The target is a PIN domain-containing protein from Moraxella, and the sequence used may represent just one of its domains. The site is a mostly helical surface with adjoining loops, addressed here by a 63-residue minibinder. All structures and outcomes come from computational prediction, so real binding may differ.

Target sequence: MNKYLLDTHIFIWAGCYPEKLPKHIASLLQNPSDVFYISMATFWEMQIKYQLGKLFLPRTLDELIKEIKKYHYYEILPITQTHILNLQTLEFHHKDPFDRMIISQAMCEHLTVLTVDSEIIKYPIECIS

Starting binder: MSKDEEFEELMKERFAWQLEVTGGKLSKEGVRRHVRRAALFNPVEDLEKAIEKLIKFVEKLKQ

A model of the two together, with the target as the first chain:
């Protein structure tokens, strides 16, 4: 059993544009034995993009989160004080605050990050890309 | 077309591609997971009915 943390692009692509996923990530997401986490930082970023008109959602973010908790094969990863304080250790290869939180959470929780972002890969975390 | 028919057609295209790239390794549970993930971002009224139709569609493709 493996535990993965999706970056925001991978999460959105899995639902909206699965043809953009690397083939091996698309295959991994179908594995029933593995656990797939979505950070609360991803939902924060999505809410911003939704209000700016840069992301289409057929439902509110509240409704989307409720569906995930009810039926879907994602686990929601809350942001903790430990995750926030661990940001002190991160080099500034990546400036996006949401991606930096995902990296910090992966470090703290020992999660493998699913990503295509060449800057995330530079950090001392396990990545699949 | 209805919302559900549009969603189903989108998913049929995706599953044809998925079967090609996975060498036919798409289980019924894999179909459910994929459809539920897509439904987070696409309009659909009767998701369970769409899932059942798409499971049947994928099973036919695997034959």
């Amino acid at each position: 059993m493996n535990k993965y943390l999706l970056d925001t692009h991978i999460f959105i692509w899995a639902g909206c544009y699965p043809e953009k996923l690397p083939k091996h990530i698309a295959s991994l997401l179908q594995n029933p034995s593995d656990v797939f986490y979505i950070s609360m930082a991803t939902f924060w970023e999505m809410q911003i993009k939704y209000q700016l008109g840069k992301l289409f959602l057929p439902r509110t973010l509240d409704e989307l989160i409720k569906e995930i908790k009810k039926y879907h094969y994602y686990e929601i990863l809350p942001i903790t004080q430990t995750h926030i304080l661990n940001l002190q250790t991160l080099e500034f290869h990546h400036k996006d605050p949401f991606d930096r939180m995902i990296i910090s959470q992966a470090m703290c929780e020992h999660l493998t990050v699913l990503t295509v972002d060449s800057e995330i890969i530079k950090y001392p975390i396990e990545c699949i890309s | 077309m209805s919302k559900d028919e549009e969603f189903e057609e989108l998913m049929k295209e995706r599953f044809a591609w998925q079967l090609e790239v996975t060498g036919g390794k798409l289980s019924k549970e894999g179909v459910r997971r994929h459809v539920r993930r897509a439904a987070l971002f696409n309009p659909v009224e009767d998701l369970e009915k769409a899932i059942e139709k798409l499971i049947k569609f994928v099973e036919k493709l695997k034959q």

Each round mutates the reference, meaning the best binder so far, and is judged against it.

## Round 1: R33M

R33M, in binder helix 2, leaves predicted affinity about the same. Arginine lies against target P32, and methionine keeps this contact while also reaching target Q30. The positive charge therefore appears dispensable here, but the mutation is not retained.

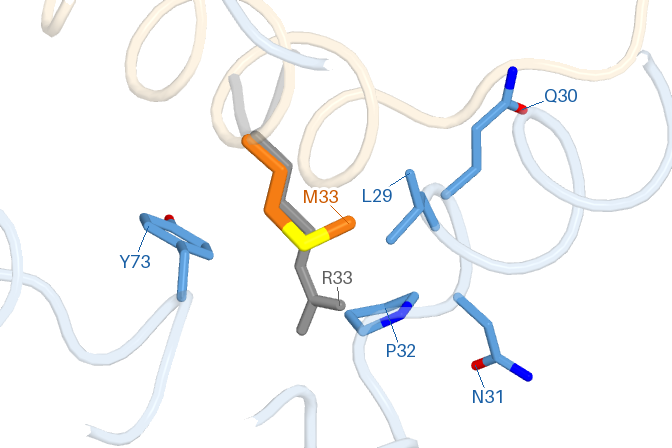
R33M near target Q30 and P32, with the old side chain gray, the new one orange and target residues blue. In every panel, a dashed line is a polar contact in that particular model; some don't hold up in repeat predictions, and the text doesn't count them.

## Round 2: L40Y

L40Y is predicted to diminish binding sharply and is discarded. From helix 2, the leucine nestles against target F11, L64 and I68. With tyrosine, the complex cannot be modelled reliably. A rigid ring bearing a polar hydroxyl may fit poorly into this hydrophobic patch.

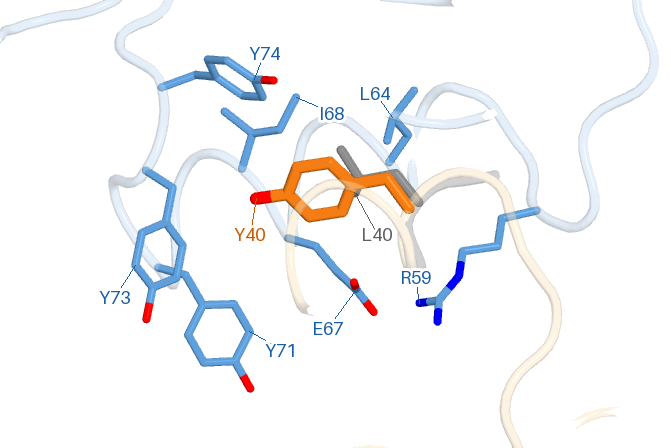
L40Y with target L64, E67 and I68.

## Round 3: L40F

The predicted effect of L40F is strongly negative, and leucine stays. Again no dependable binding arrangement emerges. Since phenylalanine lacks the hydroxyl, the likelier difficulty for both aromatics is their size or shape in the space beside target F11, L64 and I68.

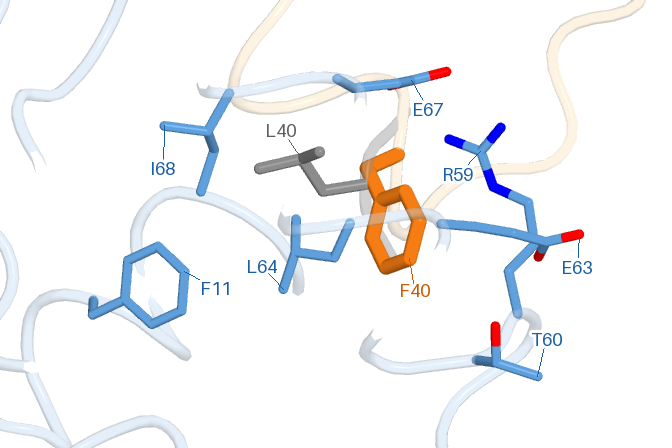
L40F with target F11, L64 and I68.

## Round 4: Q18L

With Q18L, in helix 1, predicted affinity is much higher, and this design becomes the reference. Glutamine's hydrogen bond to target Q30 gives way to leucine packing against target A26, while binder L40 gains contact with target E67. Covering a small nonpolar side chain is plausibly worth more than a hydrogen bond for which water competes.

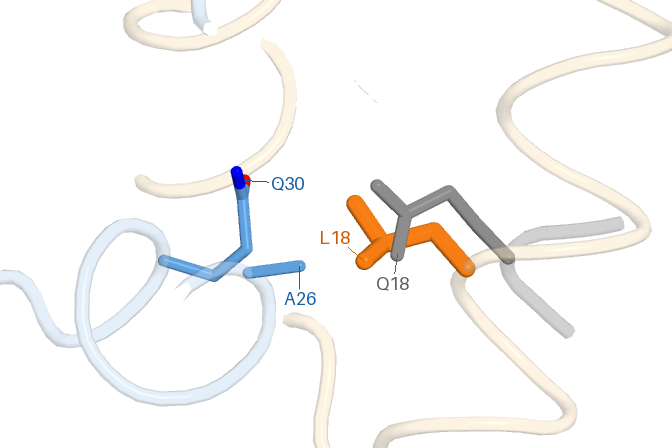
Q18L beside target A26 and Q30.

## Round 5: L47I

L47I, in helix 3, has a negative predicted effect and is dropped. Leucine only grazes target E67, and isoleucine makes no consistent contact with the target. So small a change explains little, though isoleucine's branching near the backbone might disturb the binder's own helix.

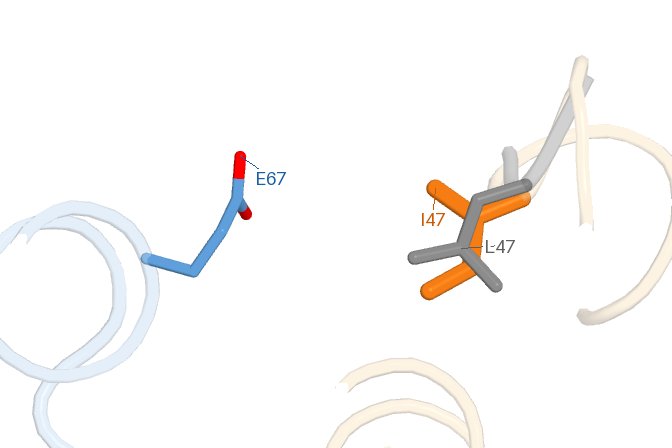
L47I near target E67.

## Round 6: S27I and R33L

Together, S27I and R33L are predicted to diminish binding, so neither is kept. In the loop after helix 1, isoleucine rests on target P32, which serine scarcely reaches. Leucine at binder position 33 preserves arginine's contacts with target P32 and Y73. These contacts do not account for the decline, and neither mutation can be singled out.

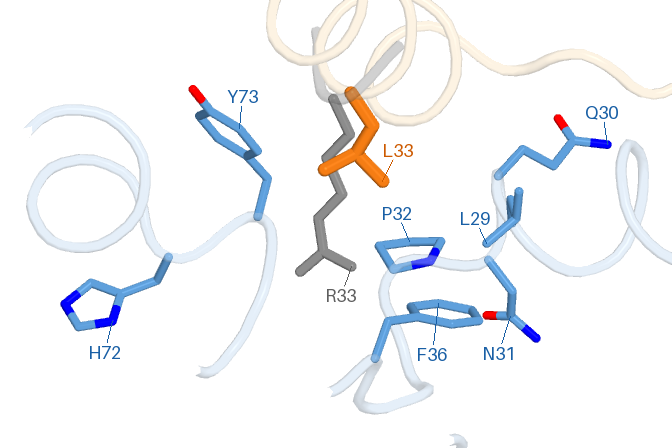
R33L with target P32 and Y73.

## Round 7: N42S

Predicted affinity is lower with N42S, which is set aside. In the loop after helix 2, both asparagine and serine hydrogen-bond to target R59 through their own backbone. With that bond intact, the cause is unclear; asparagine may better support the loop's shape.

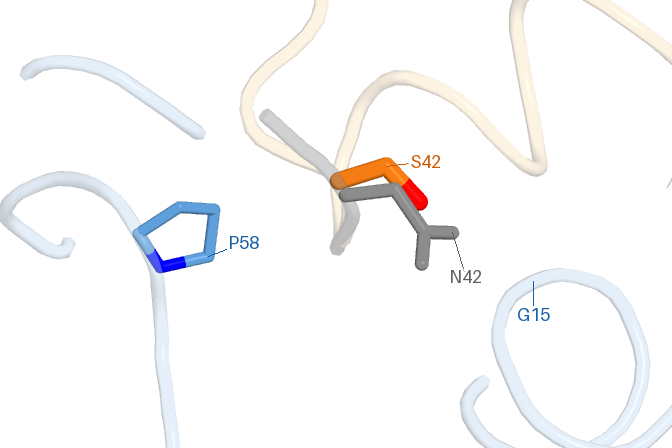
N42S near target G15 and P58.

## Round 8: N42D

N42D also has a negative predicted effect, and asparagine remains. Aspartate loses the backbone bond to target R59 and only brushes target P58. Binder P43 gains contact with target R59, but binder L40 parts from target L64, and binder R37 from target Y73. The loop seems sensitive even to a replacement of nearly identical shape.

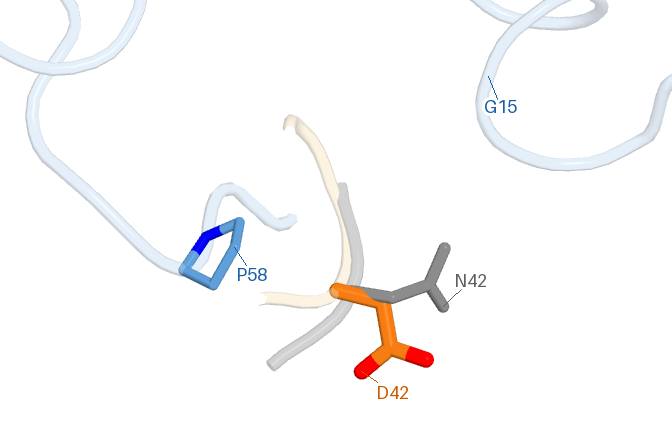
N42D near target G15 and P58.

## Round 9: R37K

R37K, in helix 2, is predicted to diminish binding greatly and is rejected. Arginine lies against target L29, Y73 and Y74, hydrogen-bonding to Y74 and to the L29 backbone. Lysine yields no trustworthy model of the complex, suggesting that positive charge alone cannot replace these interactions.

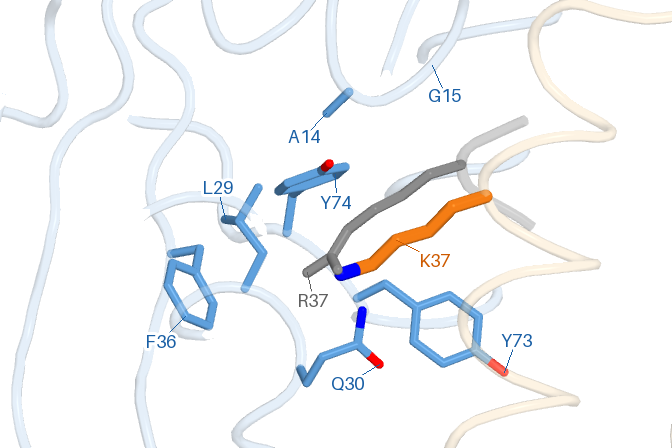
R37K among target L29, Y73 and Y74.

## Round 10: L18Q and R37V

Combining L18Q with R37V gives much lower predicted affinity, and the reference stands. The restored glutamine has only marginal contact with target A26 and Q30. Valine packs against target A14 and Y74 but forms none of arginine's hydrogen bonds, while binder R33 and R36 gain bonds to target Y73. Undoing the favorable Q18L probably contributes, leaving valine's own effect uncertain.

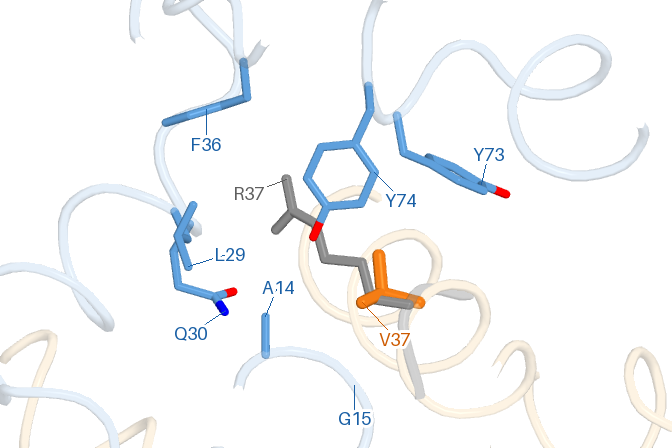
R37V among target A14, L29 and Y74.

## Round 11: T22Y

For T22Y, in helix 1, the predicted effect is strongly negative, so threonine stays. Tyrosine retains threonine's contact with target S27, reaches target Q30 and hydrogen-bonds to the backbone of target A26. However, binder L18 loses its packing on target A26, and binder R37 on target Y73. The large ring may make its contacts at the expense of the surrounding fit.

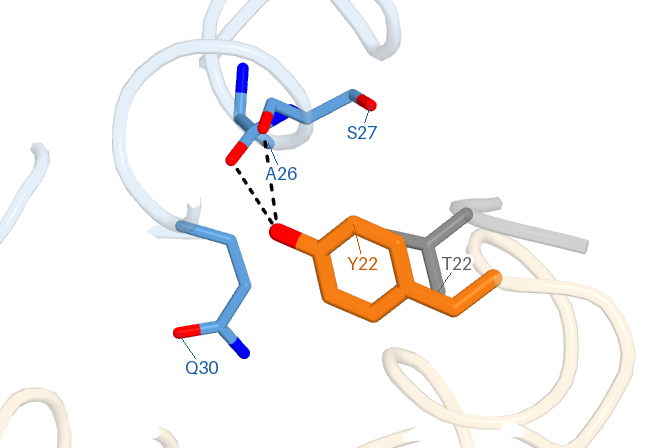
T22Y with target A26, S27 and Q30.

## Round 12: H34F and R37T

H34F and R37T, both in helix 2, are together predicted to boost binding and enter the reference. Phenylalanine extends histidine's contact with target Q30 to the hydrophobic target L29. Threonine gives up arginine's interactions with target L29 and Y73, but packs against target A14 and Y74 and keeps a hydrogen bond to Y74. Binder S27 gains hydrogen bonds to target Q30, although binder L18 leaves target A26.

Phenylalanine may take over the covering of target L29, while threonine offers valine's shape with a bonding hydroxyl. Their separate contributions are unresolved.

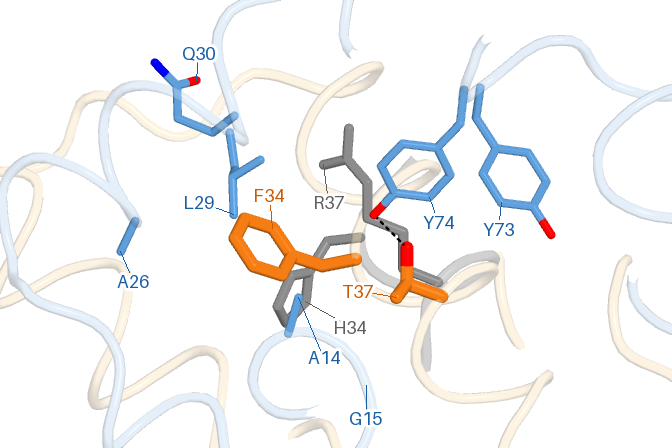
H34F and R37T with target A14, L29, Q30 and Y74.

## Round 13: K25R and F34L

The pair K25R and F34L lowers predicted affinity and is not adopted. Loop residue K25 hydrogen-bonds through its backbone to target Q30, whereas arginine hardly meets that residue. Leucine, like phenylalanine, contacts target L29 and Q30. Binder L18 regains target A26, but binder W17 loses target P18 and E19. Helix 1 may have shifted, through either mutation or both.

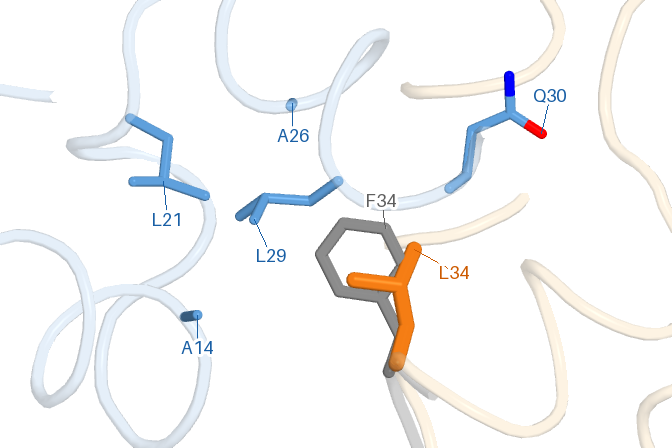
F34L with target A26, L29 and Q30.

## Round 14: N42D and E48F

N42D with E48F is predicted to diminish binding severely, and both are discarded. In the reference, binder N42 lightly touches target G15, P58 and R59, and binder E48, in helix 3, hydrogen-bonds to target Y71. The mutant has no reliable bound arrangement. Phenylalanine cannot form that bond, but N42D was already unfavorable alone, so E48F need not be solely responsible.

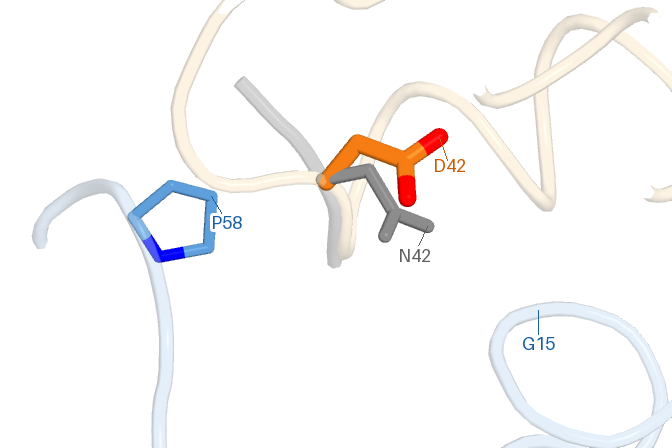
N42D beside target G15 and P58.

## Round 15: A38Q

A38Q, in helix 2, has a positive predicted effect and joins the reference. Alanine just reaches target G15, whereas glutamine packs against target G15 and P18 and hydrogen-bonds to the backbone of target A14. Binder R14 loses its bond to the target G15 backbone and gains a salt bridge with target E19. Glycine's lack of a side chain probably leaves room for the longer amide to reach the target's main chain.

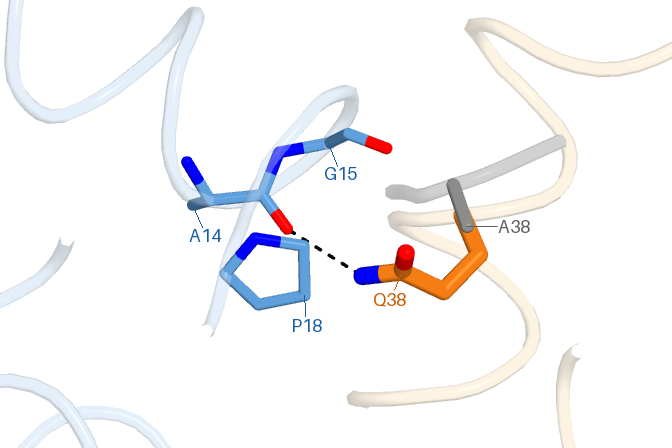
A38Q with target A14, G15 and P18.

## Round 16: G30A

G30A, in helix 2, leaves predicted affinity essentially unchanged, and glycine is kept. The added methyl group turns a faint contact with target Q30 into packing. Meanwhile, binder F34 loses target Q30, and binder E29 and R33 lose target P32, so the changes may cancel.

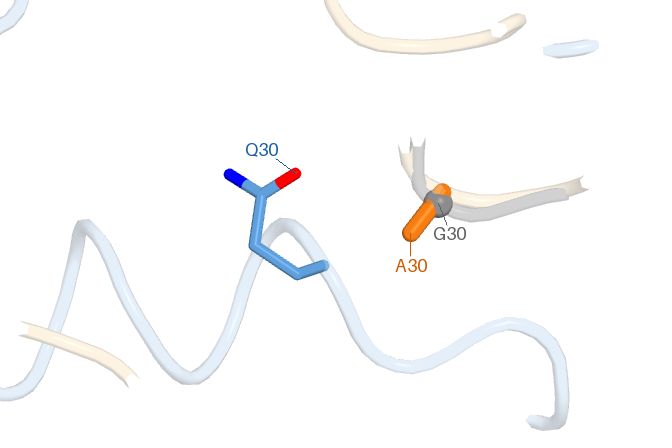
G30A beside target Q30.

## The resulting binder

The best design, from round 15, carries Q18L, H34F, R37T and A38Q. Its predicted affinity is much higher than that of the starting binder, and its interface is modelled with confidence.

Final binder: MSKDEEFEELMKERFAWLLEVTGGKLSKEGVRRFVRTQALFNPVEDLEKAIEKLIKFVEKLKQ

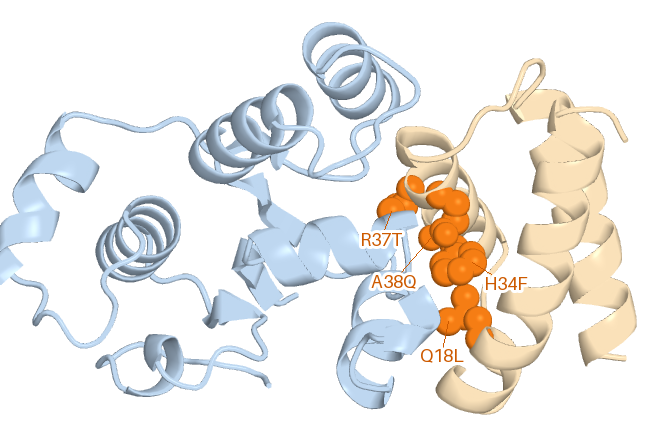
The final complex, with the target pale blue, the binder pale orange and side chains that differ from the start as orange spheres.

## What the target favors

The predictions favor a hydrophobic anchor at the end of binder helix 2, with leucine at position 40 against target F11, L64 and I68. Beside it, the untested binder F41 contacts target F11, C16, M46 and L57. Further back along that helix, they favor phenylalanine at 34 paired with threonine at 37, which bonds to target Y74, and glutamine at 38 to reach the target A14 backbone. In the final model, binder F34 lies against target P18 and Q30.

Elsewhere on the binder, the preferences are nonpolar leucine over glutamine at 18, compact threonine at 22, asparagine at 42 and leucine at 47. Binder E48 supplies a hydrogen bond to target Y71, though its value is not isolated. Methionine at 33 and alanine at 30 appear tolerated.

The predictions argue against aromatics at binder position 40, tyrosine at 22, lysine at 37, serine or aspartate at 42 and isoleucine at 47. They also caution against adding contacts that displace those of neighboring residues.